Nanobody binding at a tryptophan-bearing surface of a DUF5626 family protein

This site on the target, a DUF5626 family protein, posed a mixed chemical problem. Two tryptophans lay among a glutamine, a lysine, threonines and accessible backbone groups, so a binder had to cover broad aromatic rings while finding partners for the polar atoms beside them. The binder was a nanobody (VHH). All structures and all changes in binding described here were computational estimates, not measurements.

Target sequence: MNYTTGSTMYLPYGSYTRKVTGTSIAVSMGFTAKTYVSKNTANTKITSATNPWGQAWLGSLDTPTLSRPSKKSAKVTSQFTNNVASTTVWVKGTIVENHKLVTTYFL

Starting nanobody: QVQLQESGGGLVQAGGSLRLSCAASGHISDDYIFGWFRQAPGKEREFVGAINLLVDKTSYADSVKDRFTISRDNAKNTVYLEMNNLKPEDTAVYYCAAVTLGAFSVTDPERYAYWGQGTQVTVSS

The two are predicted to dock like this:
Amino acid sequence: MNYTTGSTMYLPYGSYTRKVTGTSIAVSMGFTAKTYVSKNTANTKITSATNPWGQAWLGSLDTPTLSRPSKKSAKVTSQFTNNVASTTVWVKGTIVENHKLVTTYFL
Amino acid sequence: QVQLQESGGGLVQAGGSLRLSCAASGHISDDYIFGWFRQAPGKEREFVGAINLLVDKTSYADSVKDRFTISRDNAKNTVYLEMNNLKPEDTAVYYCAAVTLGAFSVTDPERYAYWGQGTQVTVSS
């Protein structure tokens, strides 16, 4: 599956709130993640994902929905529609290497 | 509650420039979209452009693309519309509008929750 790698944020130990966003010419989408980073890496996780949003610049979006592919990832998904096609679009935040929140998206 | 006040309108000759300001009061965060709309006498309100403050992305109507620029001043809760190479058909009352992030098209005025009172722009030949 083709996707774009967006920002990478450094995560200090402890709990923080982060905005996860992606933008294309047609669509912007995002959500709020709370992250917890532990020295014991098995305990590192996204503790919550909230406030999904989506904005169509050149078409329409269905109400965005949040999902949890794993304890270290959260994803917002919507259906984008224009006069040519309808397509599933998404933005995902993933904790990798214990200290990095990496955004990927298909918009 | 958010209150919006436009300023910077006036009379200008064709080819000239103006910068409109939209000052927001009340509780504002980066989780807002600001839109500019305009209405000429006898015509429907028309989308001009919008900015999403969270991702710092702008979009414009085709009729003003490359002539108008939307920017913001984070320190003052103010959004600007810089209008260059003005034409007589740009004559209208210009409105600033705002809404929190959600699922919608930025061009639809019915989606905006807060509106300013408008500022007149008149472009003479």
């Amino acid at each position: 599956m083709n996707y774009t790698t967006g920002s990478t944020m450094y995560l200090p130990y402890g709990s923080y709130t982060r905005k996860v966003t992606g933008t294309s010419i047609a669509v912007s989408m995002g959500f709020t993640a709370k992250t917890y980073v532990s020295k014991n890496t098995a305990n590192t996780k996204i503790t919550s994902a909230t406030n999904p949003w989506g904005q169509a610049w050149l078409g329409s979006l269905d109400t965005p929905t949040l999902s949890r592919p794993s304890k270290k990832s959260a994803k917002v998904t919507s259906q984008f529609t224009n006069n040519v096609a309808s397509t599933t679009v998404w933005v995902k935040g993933t904790i990798v290497e214990n200290h990095k929140l990496v955004t990927t998206y298909f918009l | 509650q958010v209150q919006l006040q436009e300023s910077g309108g006036g009379l200008v000759q064709a080819g000239g420039s103006l910068r409109l300001s939209c000052a927001a009061s009340g509780h504002i965060s980066d989780d807002y979209i600001f839109g500019w709309f305009r209405q000429a006498p006898g015509k429907e309100r028309e989308f001009v452009g919008a900015i999403n403050l969270l991702v710092d992305k702008t979009s414009y109507a085709d009729s003003v693309k490359d002539r108008f620029t939307i920017s913001r001043d984070n320190a003052k809760n103010t959004v600007y519309l810089e209008m260059n190479n003005l034409k007589p058909e740009d004559t209208a009352v210009y409105y600033c509008a705002a809404v929190t992030l959600g699922a919608f098209s930025v061009t639809d005025p019915e989606r905006y929750a807060y509106w300013g009172q408008g500022t007149q722009v008149t472009v003479s030949s």

Numbering is sequential along each chain and follows no antibody scheme. Residues belong to the nanobody unless labelled as the target's.

At the start, CDR2 residues L54 and V55 lay against target W53, while N52, K57 and S59 met target W57. CDR3 added L101 on the first ring and V106 on the second, and made backbone hydrogen bonds to target G54 and A56. In CDR1, D31 formed a salt bridge with target K19.

With S59T/G102L/A103T, the nanobody was predicted to bind much less strongly. S59 had touched target W57, A103 had touched target P64, and G102 had paired with the backbone of target G54. No reliable pose emerged. Leucine may have crowded the close approach that glycine allowed, but its effect was not isolated. The starting nanobody remained the parent sequence, the best so far and the basis for the next design.

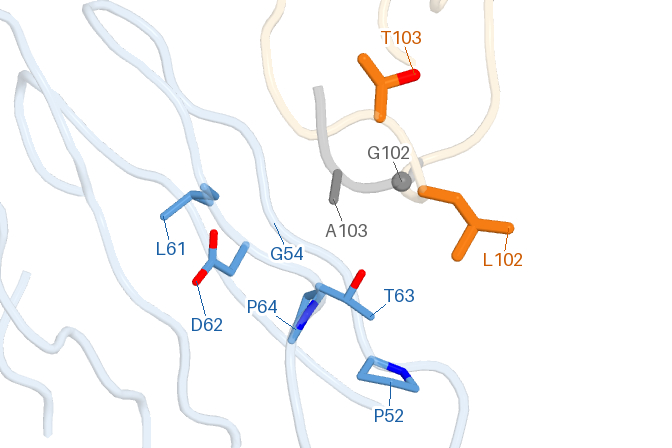
A103T and G102L are shown near target G54, L61 and P64, with old side chains gray, new ones orange and target residues blue. The close-ups each come from a single predicted structure, whose polar contacts are dashed; only those that persist from model to model count as bonds in the text.

N52L/F104N boosted predicted binding. N52 had hydrogen bonded to target Q55 and touched target W57, whereas L52 reached both tryptophans, a plausible benefit of a nonpolar side chain. Position 104 traded a backbone bond with target A56 for one to target Q55. The salt bridge passed from D31 to D30, and K57 and G102 lost their bonds to the target backbone. Neither mutation could be credited alone, and both entered the parent sequence.

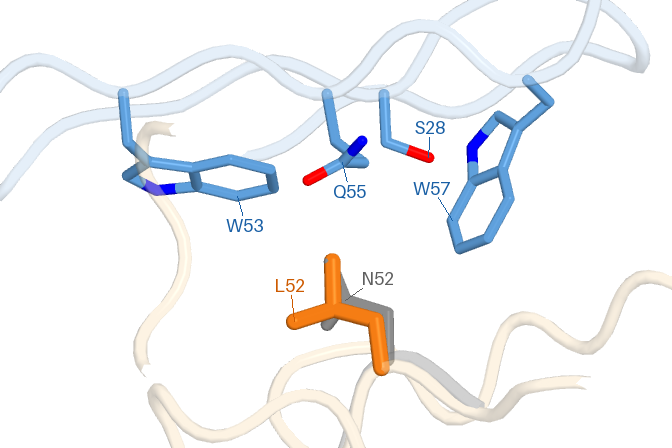
N52L is shown with target W53, Q55 and W57.

When L52P/V55L/L101F was introduced, the modelled complex was far weaker. All three original side chains had rested on target W53, and the variant could not be placed with confidence. Proline restricts the backbone and the other mutations add bulk, so together they may have spoiled the fit around that ring.

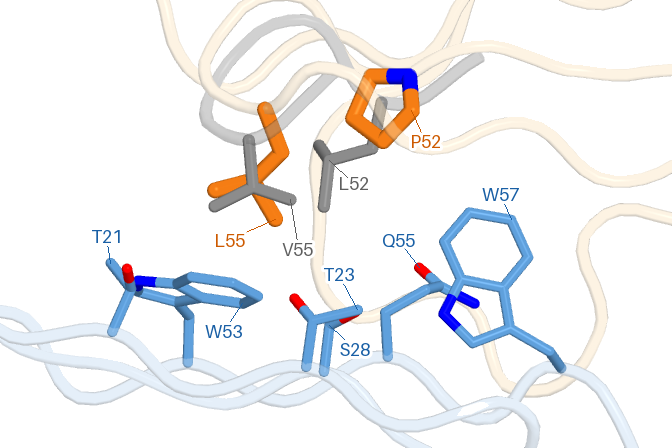
V55L and L52P are shown with target T21, W53 and W57.

The prediction for S59I/L101Y/N104E was severely impaired binding. S59 and L101 had contacted target W57 and W53 respectively, and the N104 backbone had bonded to target Q55. Without a dependable pose, crowding at the rings and the new negative charge both remained possible causes.

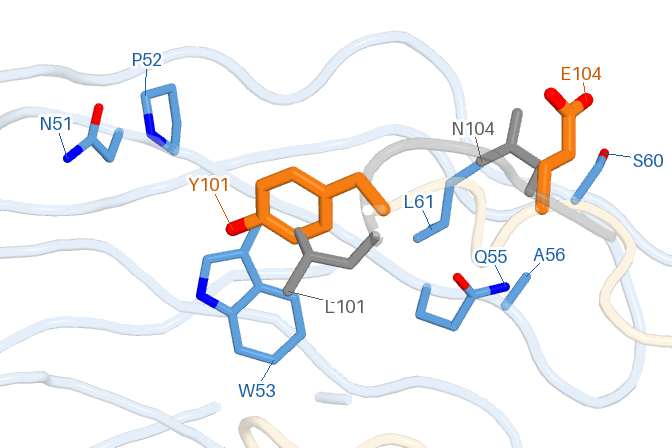
L101Y and N104E are shown with target W53, Q55 and S60.

With S29T/L101V/A103T, the nanobody was expected to bind more strongly. The smaller V101 kept contact with target W53. A103 had only grazed target G54, but T103 settled against target L61, suggesting useful extra packing on that loop. Position 29 had no lasting contact before or after. This design became the parent sequence.

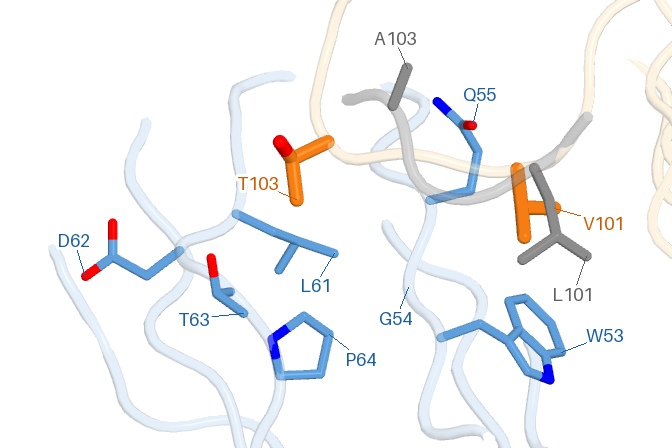
A103T and L101V are shown with target W53, G54 and L61.

T103V/D108R/A113K increased computed binding. Position 103 exchanged its packing on target L61 for a backbone hydrogen bond to target Q55. Meanwhile S59 left target W57, and N104 and R111 lost bonds to target Q55. The mutations at 108 and 113 made the nanobody more positive without steadily touching the target. The contacts did not explain the gain, but all three mutations were carried forward.

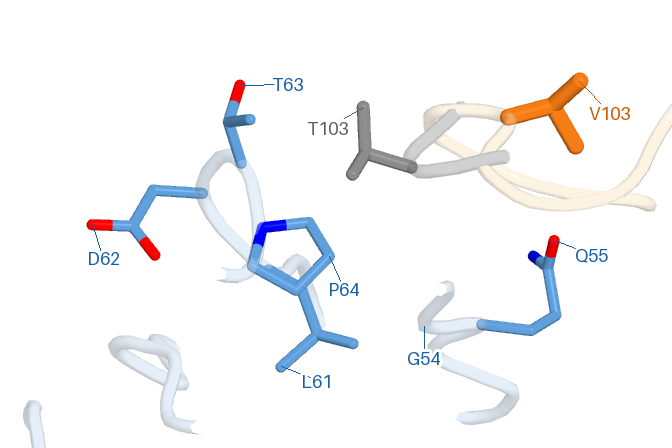
T103V is shown with target Q55 and L61.

When I33G/K57G/V106T was introduced, the predicted complex was much weaker. I33 had leaned on target Q55, K57 on target T23 and W57, and V106 on target W57. No trustworthy pose remained. The glycines removed packing side chains and may also have loosened their loops.

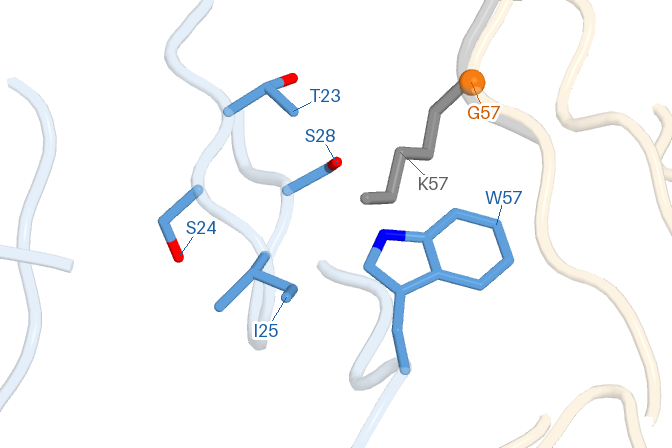
K57G is shown with target T23, S24 and W57.

For L54D/V101D, the calculation gave greatly impaired binding. L54 had contacted target K19 and W53, and V101 target W53 and Q55. The variant found no convincing placement. Despite the nearby lysine, two carboxylates were probably poor replacements for hydrocarbon around an aromatic ring, because stripping water from them is costly.

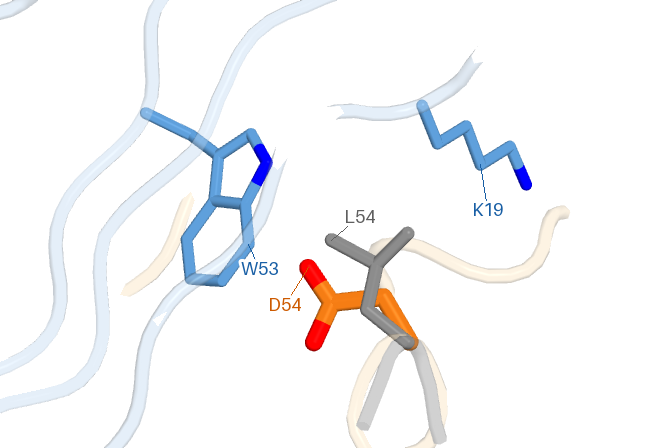
L54D is shown with target K19 and W53.

With V55L/V103I/V106T, the nanobody was predicted to bind less strongly. Position 55 kept target T21 but shifted from target W53 to T23. I103 packed against target L61 in place of the backbone bond to target Q55, and T106 touched target Q55 as well as W57. S59 and N104 regained their earlier contacts. Reduced cover of target W53 may have outweighed these additions, and the parent sequence was retained.

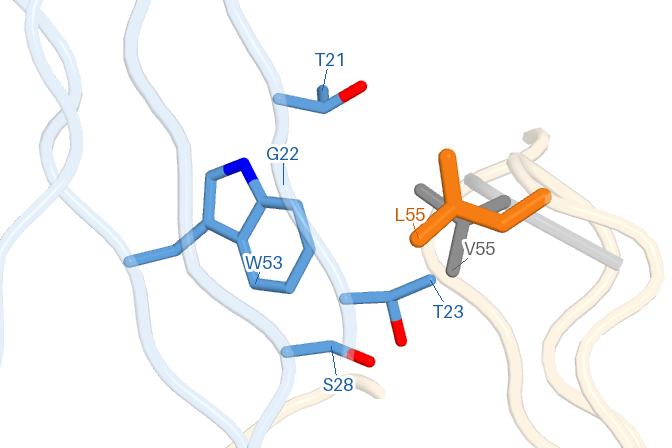
V55L is shown with target T21, T23 and W53.

L52D/V101L/R111K sharply reduced modelled binding. L52 had spanned both tryptophans and V101 had met target W53 and Q55, while R111 had no stable contact. The new pose was uncertain. Charge between the rings was the likeliest problem, since earlier parent sequences had accommodated L101.

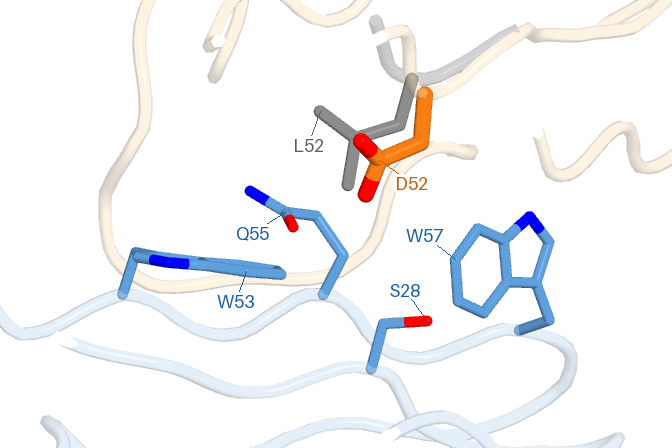
L52D is shown with target W53, Q55 and W57.

When L52K/V55L/K57T was introduced, the computed complex was far weaker. The replaced residues had together covered target T21, T23, W53 and W57, and no reliable arrangement took their place. The result fitted a preference for nonpolar character at 52, although the other mutations could also have contributed.

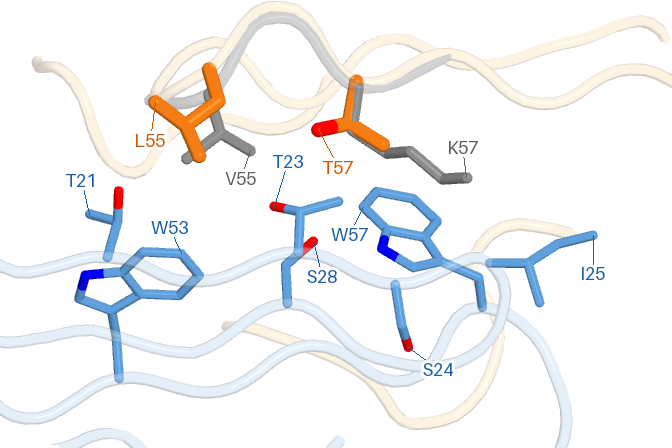
V55L and K57T are shown with target T21, T23, W53 and W57.

The estimate for V101I/V103A/N104F was greatly impaired binding. V101 had rested on target W53 and Q55, the V103 backbone had bonded to target Q55, and N104 had just brushed target S60. The variant lacked a credible pose. A103 and F104 had both been in the starting nanobody, so their effects may have depended on the surrounding sequence.

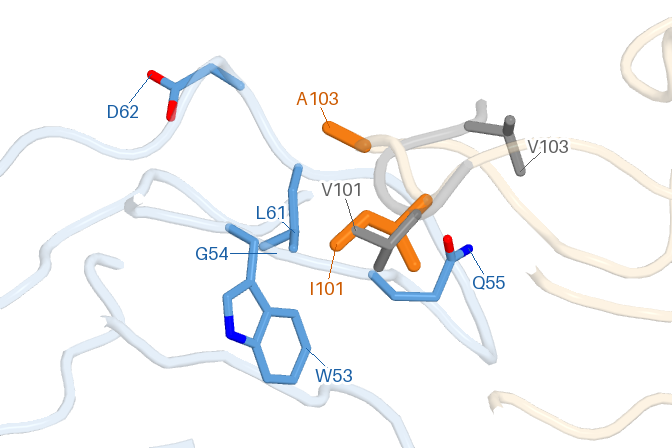
V101I and V103A are shown with target W53, Q55 and L61.

With I33V/V99A/V103T, the nanobody was expected to bind more strongly. V33 still touched target Q55, and position 99 still made no steady contact. T103 gave up the bond to target Q55 but both packed against target L61 and paired with its backbone. K57 regained its bond to target S24, S59 its contact with target W57, and N104 its bond to target Q55. The smaller side chains at 33 and 99 may have helped the loops settle. This design became the parent sequence.

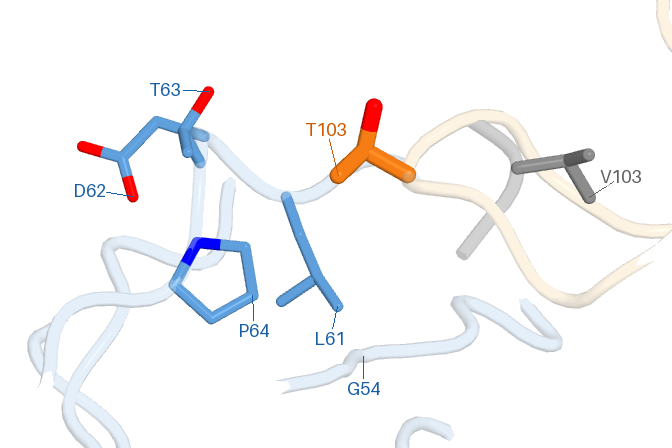
V103T is shown with target G54, L61 and P64.

V101G/T103R/V106K greatly reduced predicted binding. V101 had covered target W53 and Q55, and T103 had held target L61. V106 had lain against target Q55 and W57 while pairing with the backbone of target A56. No dependable pose was found, perhaps because one packing side chain vanished and two compact ones became long and charged.

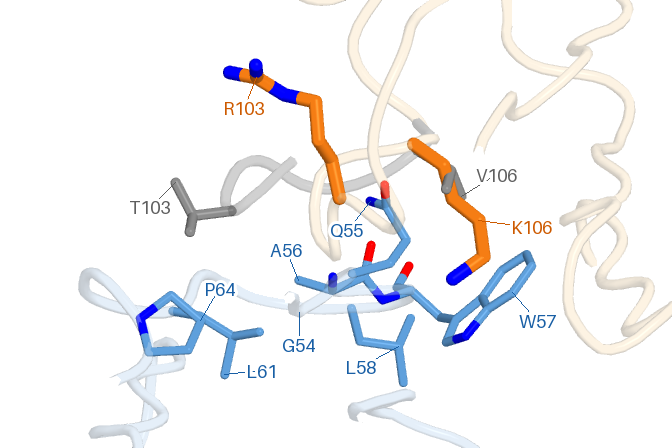
T103R and V106K are shown with target Q55, W57 and L61.

When L52W/V106M/R111H was introduced, the modelled complex was much weaker. L52 and V106 had both contacted target W57, and R111 had hydrogen bonded to target Q55. The variant could not be positioned reliably. Positions 52 and 106 stayed hydrophobic, which pointed to excess size, altered shape or loss of the arginine.

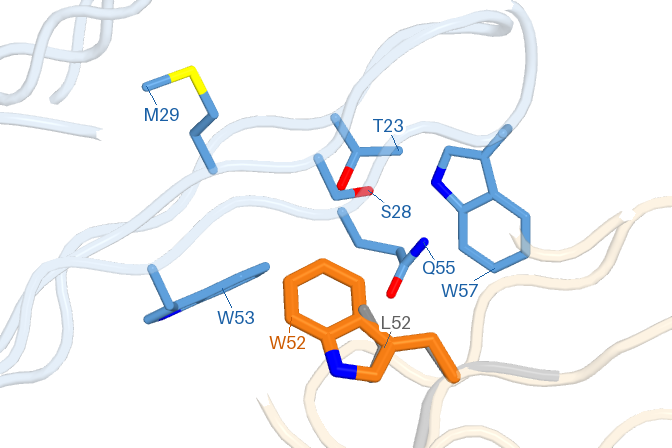
L52W is shown with target S28, W53 and W57.

For V33N/L52H/V106S, the prediction was severely impaired binding. The three aliphatic side chains had together covered target W53, Q55 and W57. Their polar replacements yielded no convincing pose, consistent with a need for nonpolar packing over this patch.

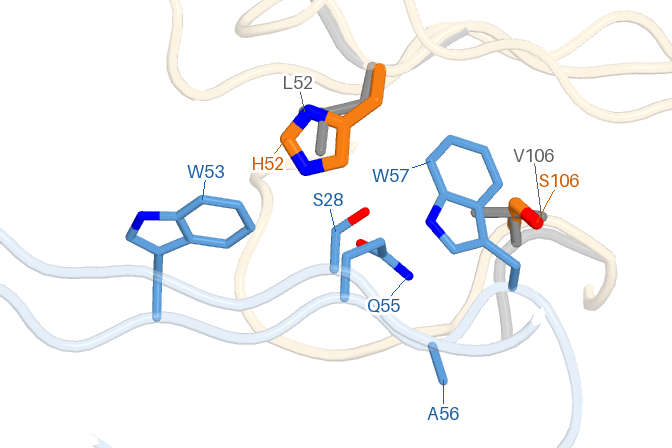
L52H and V106S are shown with target W53, Q55 and W57.

With T29N/V101L/T103V, the nanobody was predicted to bind much less strongly. L101 kept target W53 but lost target Q55, V103 preserved both interactions with target L61, and position 29 remained without a steady partner. The D30 salt bridge disappeared, as did the backbone bond from G102 to target G54, which the parent sequence had recovered. Small loop shifts may therefore have cost neighbouring residues their contacts.

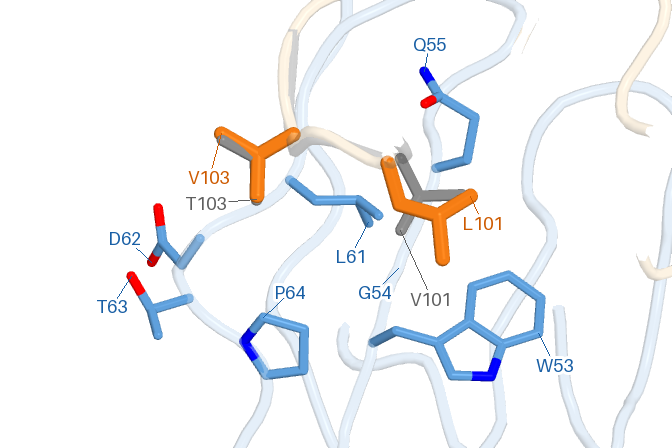
T103V and V101L are shown with target W53, Q55 and L61.

K57R/N104F sharply reduced computed binding. R57 retained the lysine's contacts and added packing and a hydrogen bond at target I25, while F104 kept the backbone bond to target Q55. G102, however, lost its bond to target G54. That loss may have mattered, but the contacts did not account for so large a drop.

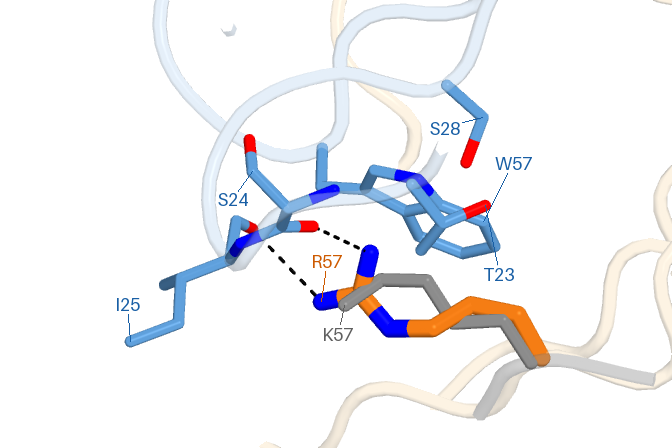
K57R is shown with target T23, S24, I25 and W57.

The best design overall was the one produced by I33V/V99A/V103T, and it was predicted to bind far better than the starting nanobody, with a confidently modelled interface. Relative to the start, it carried S29T/I33V/N52L/V99A/L101V/A103T/F104N/D108R/A113K.

Final nanobody: QVQLQESGGGLVQAGGSLRLSCAASGHITDDYVFGWFRQAPGKEREFVGAILLLVDKTSYADSVKDRFTISRDNAKNTVYLEMNNLKPEDTAVYYCAAATVGTNSVTRPERYKYWGQGTQVTVSS

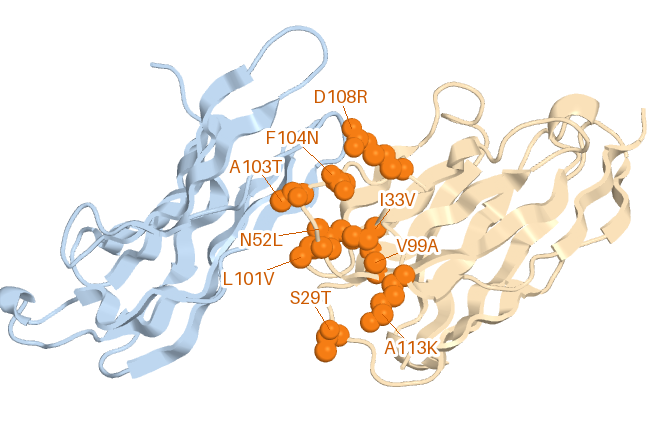
The whole final complex is shown with the target pale blue, the nanobody pale orange and side chains that differ from the start as orange spheres.

The predictions favored modestly sized aliphatic side chains around the two tryptophans: L52 across both, L54, V55 and V101 on target W53, and V106 on target W57, supported by K57 and S59. V33 covered target Q55, and a compact threonine at 103 suited target L61, although valine also served in one parent sequence. Polar contacts surrounded this core. D30 paired with target K19, K57 with the backbone of target S24, and R111 and the N104 backbone with target Q55. G102, T103, S105 and V106 bonded to the backbone of target G54, L61, W57 and A56 respectively.

The predictions disfavored designs that put charge, polar groups or extra bulk into the aliphatic core, cut packing residues down to glycine, enlarged G102 or restored phenylalanine at 104. Because mutations always came in groups, these preferences remained inferences. Added contacts alone did not ensure better predicted binding, and the favored design combined close cover of both rings with a CDR3 that hydrogen bonded along the target backbone.